Q: What surface does this minibinder cover on the bacterial methylated-DNA--protein-cysteine methyltransferase?

Target: MQYTSYYHSPIGELFLAAQEDHLTGAWFEGQKYFAHNLSEKTEEKEIPLFKDVKKWLSIYFSGKEPDFTIPLLLTGSDFQKKVWKILCSIPYGQTMTYGEIAKQVAAQKGIPHMSAQAVGNAVGHNKISIFVPCHRVVGVKGNLTGYAGGIDKKIKLLTLEHINMDSFFIP

Starting binder: MSEKLRKLDVELFDAAEAASATGSKEAIKKFEEVFEKLKKEAEKYSDDPRVREFYEDLKRMYEELMAELRQ

Modelled complex:
Amino acid sequence: MQYTSYYHSPIGELFLAAQEDHLTGAWFEGQKYFAHNLSEKTEEKEIPLFKDVKKWLSIYFSGKEPDFTIPLLLTGSDFQKKVWKILCSIPYGQTMTYGEIAKQVAAQKGIPHMSAQAVGNAVGHNKISIFVPCHRVVGVKGNLTGYAGGIDKKIKLLTLEHINMDSFFIP
Amino acid sequence: MSEKLRKLDVELFDAAEAASATGSKEAIKKFEEVFEKLKKEAEKYSDDPRVREFYEDLKRMYEELMAELRQ
Repeated sequence: MQYTSYYHSPIGELFLAAQEDHLTGAWFEGQKYFAHNLSEKTEEKEIPLFKDVKKWLSIYFSGKEPDFTIPLLLTGSDFQKKVWKILCSIPYGQTMTYGEIAKQVAAQKGIPHMSAQAVGNAVGHNKISIFVPCHRVVGVKGNLTGYAGGIDKKIKLLTLEHINMDSFFIP
Repeated sequence: MSEKLRKLDVELFDAAEAASATGSKEAIKKFEEVFEKLKKEAEKYSDDPRVREFYEDLKRMYEELMAELRQ
């Protein structure tokens, strides 16, 4: 059984999904791959987890880093989970390149090289927006590249995190 | 999205990792086989724009990685 709810953010509606008291999905309305991992058996219900999630989001959208964590359940391939766990290590207000992520995956596996294109696809298939911070992933030389929720939302999230946007560009 | 497409998505990413990590003929063959299964399954839903977008992104990843592997 999966539970769902909605959060109205200043930059758009977020659809939330949870299973086993862990957040399994957060998608901006109109986002790529919207809710594609959602099962047929869902119920809209304000479970205790969603109260914590909404408190977390209210703090985040106030321009502050929340000081508590939300339990996440990552669903996907072993490779995707490795990439998403690396995303979770990117500090608030900082960015990482696709190449840097690929280097970390390669190092963890003890291999000389991991495809940046495969990493980029895994980043774009992120199911838990904001909490798995794919918006913090950028290209080389400040290339914003893209975002599943649209590059305008990526800019808004990075700006909210107090990142100096002068060194970034829209491709 | 169908359960079979979701399973093939997972299988494709794991096959992509194995092909990228090893470059072995066996891993590359497996990656090709999984992509062909996904392509055929996605074709069953060609009138669904969400499936088309999903497939085109995975096709792009496949083509880019295969180009790297040929080097």

A: Binder helix 1 lies across target G76–K82 and reaches K109 and H125. Helix 3 meets the target's K32–Y33 loop and S115–N121 stretch. All structures and binding outcomes here are computed, not measured.

Q: Call the best design so far the parent. Does the replacement V10N help, hurt or do nothing?

A: It is predicted to help, and is kept. Like valine, this helix 1 asparagine rests against target G76 and S77, but its amide adds a hydrogen bond to the S77 backbone, a likely source of the gain.

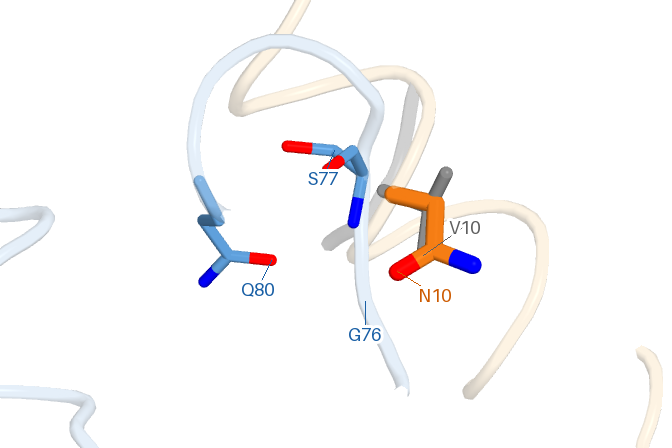
V10N, with the old side chain gray, the new one orange, and target G76, S77 and Q80 blue. Here and below, any dashes link polar atoms that lie close in one sampled model; the text follows the consensus of the predictions, so the two can differ.

Q: How would you characterise A21D?

A: Predicted binding is severely impaired. The helix 1 alanine grazes target K109, I111, H113 and M114. The design cannot be placed reliably; perhaps a carboxylate suits that partly hydrophobic spot poorly.

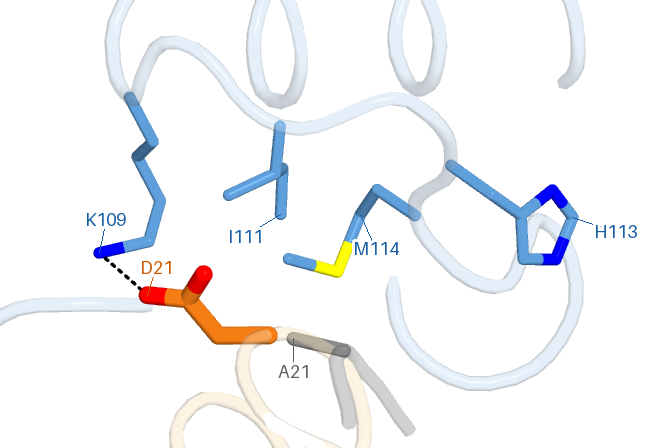
A21D beside target K109, I111, H113 and M114.

Q: Does L65Y reduce affinity?

A: Yes, predicted affinity drops sharply. Leucine on helix 3 sits against target Q117 and A118. Tyrosine may be too bulky, though no dependable arrangement emerges to show it.

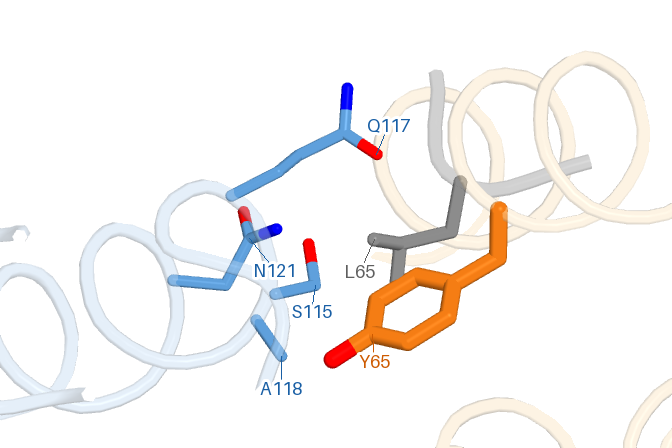
L65Y near target Q117, A118 and N121.

Q: Can D14P/L58F out-bind the parent?

A: No, it is predicted to fall far short, with uncertain placement. Binder D14 hydrogen-bonds to target S77 and the D78 and F79 backbone, while binder L58 skims target H125. Proline cannot make those bonds and may distort helix 1, but either replacement could be responsible.

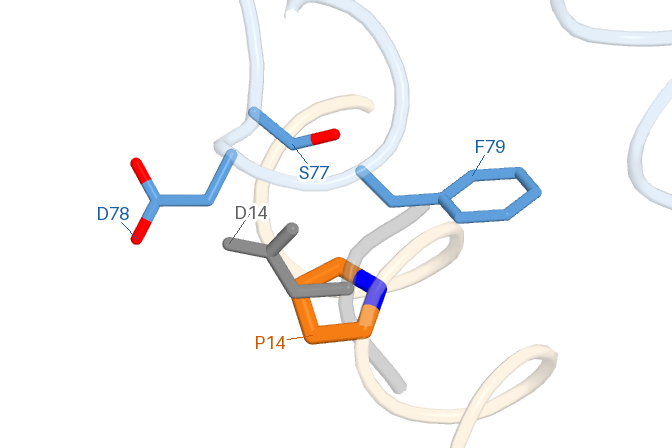
D14P beside target S77, D78 and F79.

Q: How does L65H rate?

A: It hurts predicted binding. Histidine keeps leucine's contacts with target Q117 and A118 and hydrogen-bonds to N121, but binder E17 loses its salt bridge to target K82. As with tyrosine, a polar ring may fit less well than leucine.

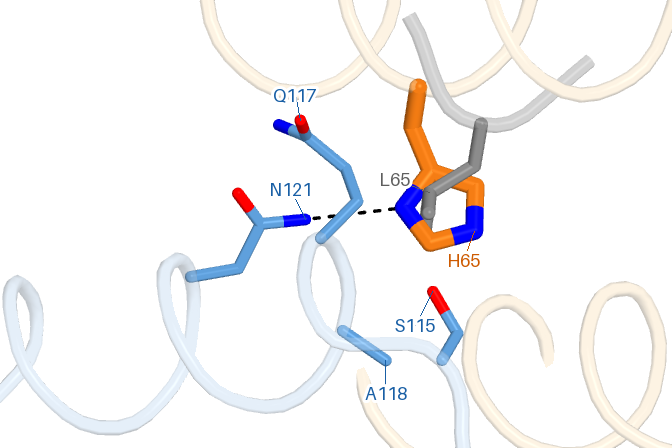
L65H near target Q117, A118 and N121.

Q: What is the outcome of F13Y/D14A?

A: Greatly impaired binding is predicted, with no clear docking position. Binder F13, on helix 1, nestles against target Q80, N121 and H125. An added hydroxyl might crowd that site, while alanine removes D14's hydrogen-bonding group; the effects cannot be separated.

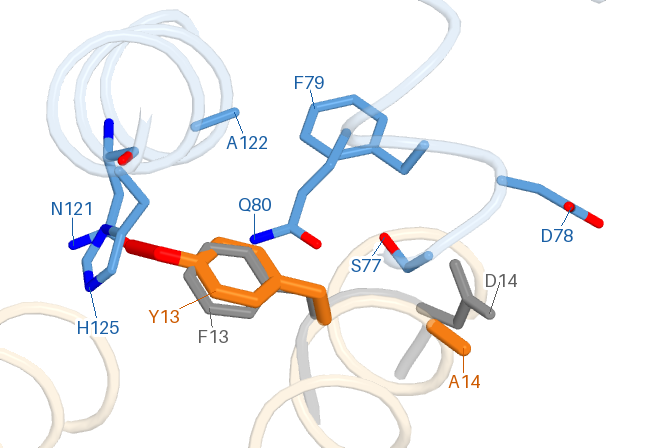
F13Y/D14A among target S77–Q80, N121 and H125.

Q: Does D9E/F54L lower affinity?

A: No, predicted affinity rises, and both carry forward. On helix 1, D9 has no lasting contact, whereas the longer glutamate hydrogen-bonds to target H36. On helix 3, leucine meets target Y33 instead of phenylalanine's partner H36, and binder D57 regains a salt bridge to target K32 lost with V10N. Either replacement may contribute.

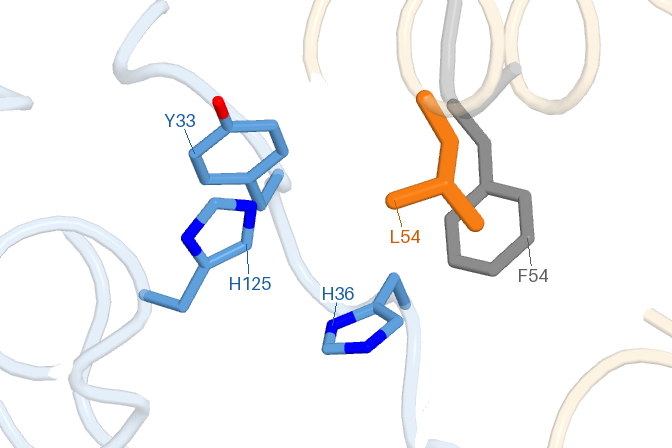
F54L near target Y33, H36 and H125.

Q: Can N10T/E68H beat this parent?

A: No, its predicted binding is far weaker. Threonine still touches target S77 but loses G76 and the backbone hydrogen bond. On helix 3, histidine gives up glutamate's hydrogen bond to target S115 and only brushes Q117. Both losses plausibly matter.

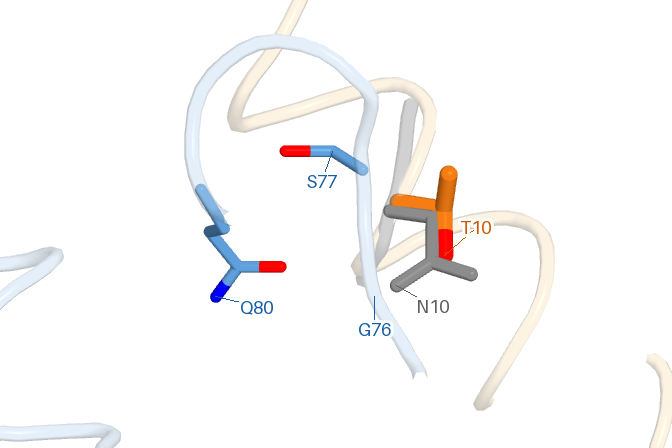
N10T beside target G76, S77 and Q80.

Q: Is E17W helpful, harmful or neutral?

A: Very harmful, the prediction says. This helix 1 glutamate lies against target F79 and forms salt bridges with K82 and K109. Bulky, uncharged tryptophan cannot replace those bridges, which may be why the design finds no convincing fit.

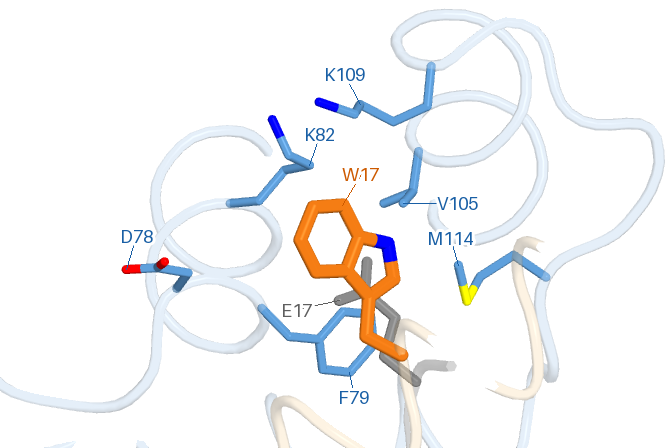
E17W among target F79, K82 and K109.

Q: How does R6L affect binding?

A: Predicted binding improves greatly, making this the parent. Arginine on helix 1 hydrogen-bonds to the target's L38 backbone; leucine merely grazes H36 and N37. These contacts do not explain the gain.

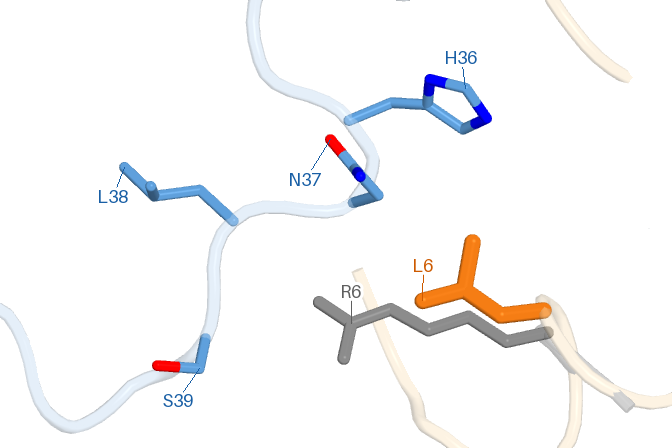
R6L beside target H36, N37 and L38.

Q: Does L54Y weaken binding?

A: Yes, modelled affinity decreases. Tyrosine leaves target Y33 for H36, phenylalanine's earlier partner. Binder E53 loses its contacts with target K32 and the Y33 backbone, although binder E64 gains a hydrogen bond to target Q117. The smaller leucine may seat helix 3 better against this loop.

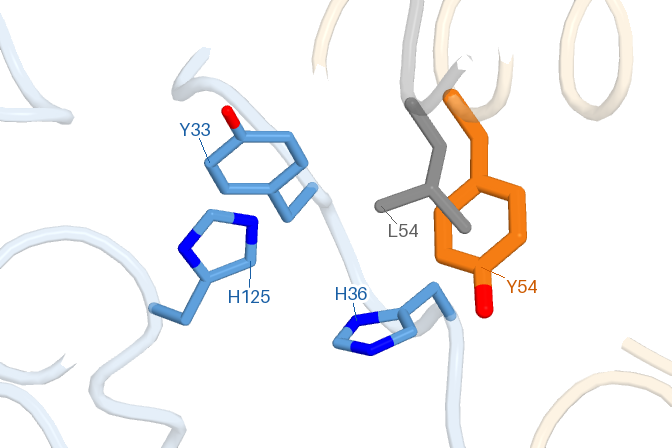
L54Y near target Y33, H36 and H125.

Q: Can E17K/E53H outdo the parent?

A: No, it is predicted to trail badly, its position unresolved. Lysine would bring positive charge toward target K82 and K109, and histidine may disturb E53's contacts with target K32 and Y33. Repulsion is plausible, but neither replacement is isolated.

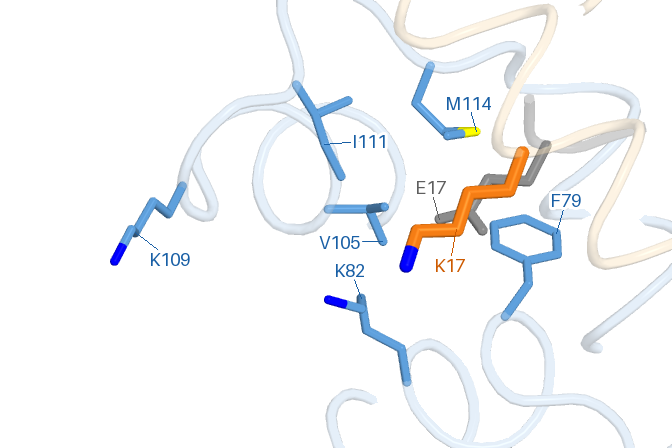
E17K among target F79, K82 and K109.

Q: How would you rate F13Y/E68K?

A: It hurts predicted binding severely and leaves no trustworthy complex. Tyrosine alters a ring surrounded by target F79, Q80, N121, A122 and H125, while lysine replaces the group bonding to target S115. Either could be costly.

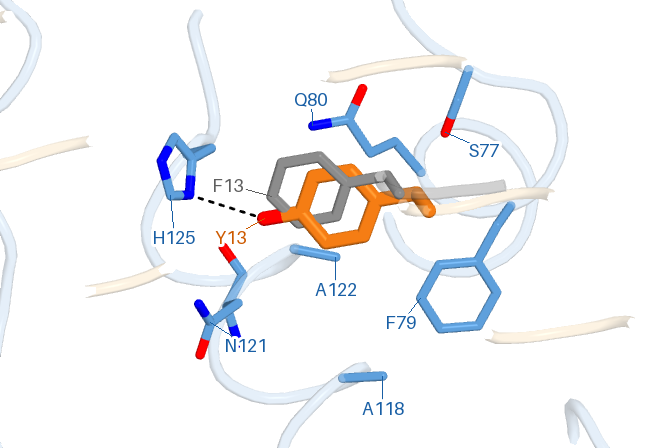
F13Y among target F79, Q80, N121, A122 and H125.

Q: Characterise the outcome of S20N/E68Q.

A: Much poorer binding is predicted. Serine on helix 1 only skims the target; asparagine contacts target M114 and hydrogen-bonds to the H113 and S115 backbone. Glutamine bonds to target Q117 instead of S115. However, binder L65 loses target Q117 and A118, and binder E53 its bond to target Y33, so the new contacts may displace more useful ones.

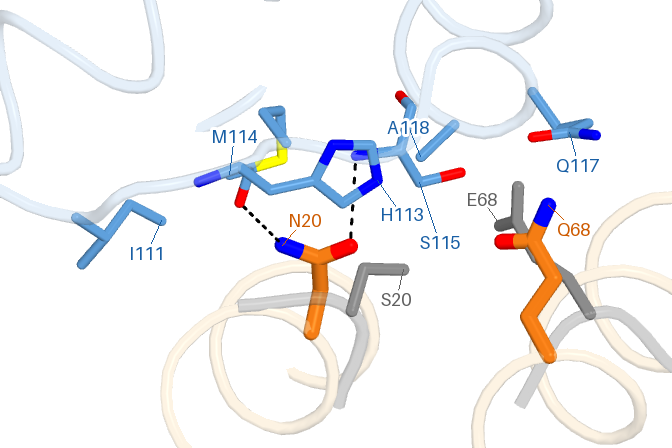
S20N/E68Q near target H113, M114, S115 and Q117.

Q: Does N10Y/E68S cost affinity?

A: Yes, computed affinity falls steeply. Tyrosine stays against target G76 and S77 without asparagine's hydrogen bond, and serine appears too short to reach target S115. Losing these polar links may explain the drop.

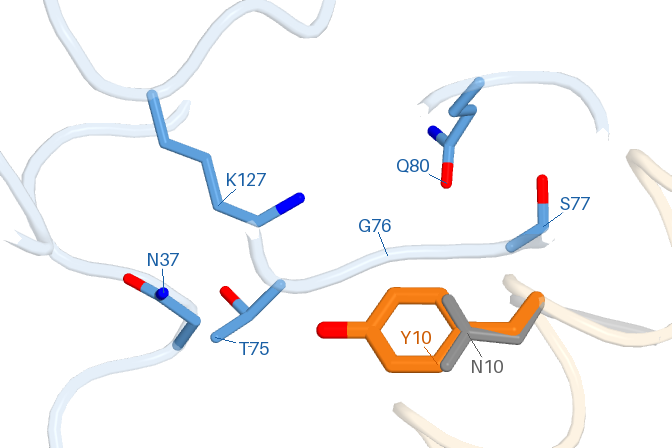
N10Y beside target G76, S77 and Q80.

Q: Can A21K/L54F bind better than the parent?

A: No, it is expected to do far worse, and its contacts are uncertain. Lysine may crowd alanine's spot near target K109 and I111, while phenylalanine may forfeit leucine's fit against target Y33.

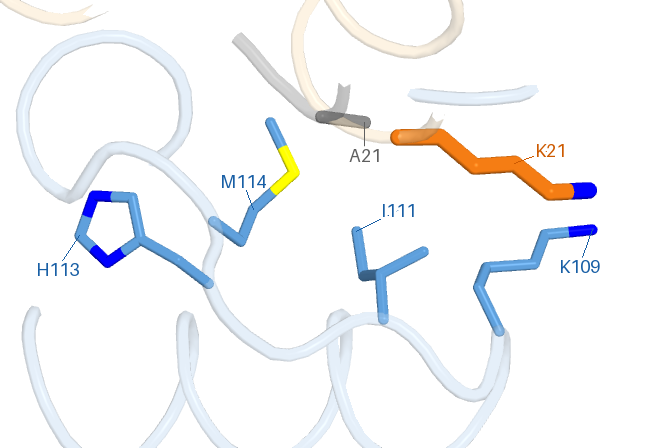
A21K beside target K109, I111, H113 and M114.

Q: Does D14L/L65W help, hurt or neither?

A: It is predicted to hurt greatly, with no reliable binding geometry. Leucine cannot reproduce aspartate's hydrogen bonds to the target's D78 and F79 backbone, and tryptophan may overfill the space by target Q117 and A118.

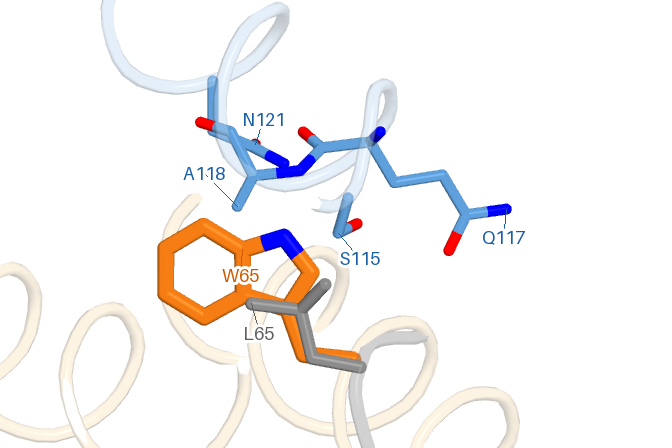
L65W, laid onto the parent's pose, near target Q117, A118 and N121.

Q: Which design is best overall?

A: R6L/D9E/V10N/F54L, predicted to bind far better than the start, with a confidently modelled interface.

Its sequence: MSEKLLKLENELFDAAEAASATGSKEAIKKFEEVFEKLKKEAEKYSDDPRVRELYEDLKRMYEELMAELRQ

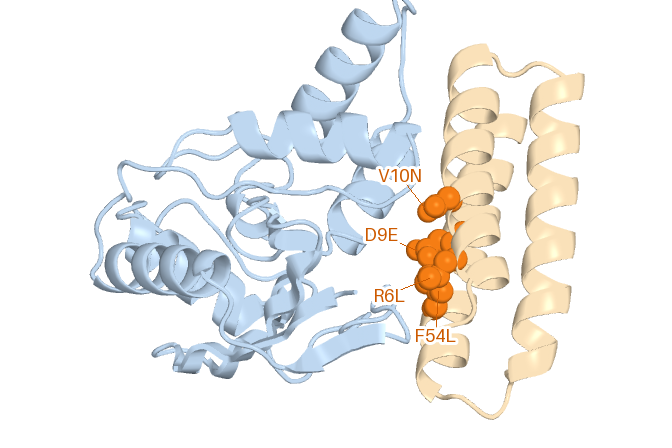
The final complex, with the target pale blue, the binder pale orange and the changed side chains as orange spheres.

Q: What does this target want from a binder?

A: On helix 1, the predictions favor phenylalanine at 13 against target F79 and H125, hydrogen-bonding N10 and D14 along the target's S77–F79 backbone, and acidic E17 by target K82 and K109. They also favor leucine at 6, for unclear reasons, and E9 together with L54.

On helix 3, they favor leucines at 54 and 65, acidic E53 and D57 by target K32 and Y33, and E68 reaching target S115. Support for binder positions 13, 14 and 68 comes only from contacts and paired replacements.

They argue against rings at binder position 65, tyrosine at 54, charge at 21 and removing the acid at 17. An added hydrogen bond is no assurance of improvement when existing contacts are lost with it.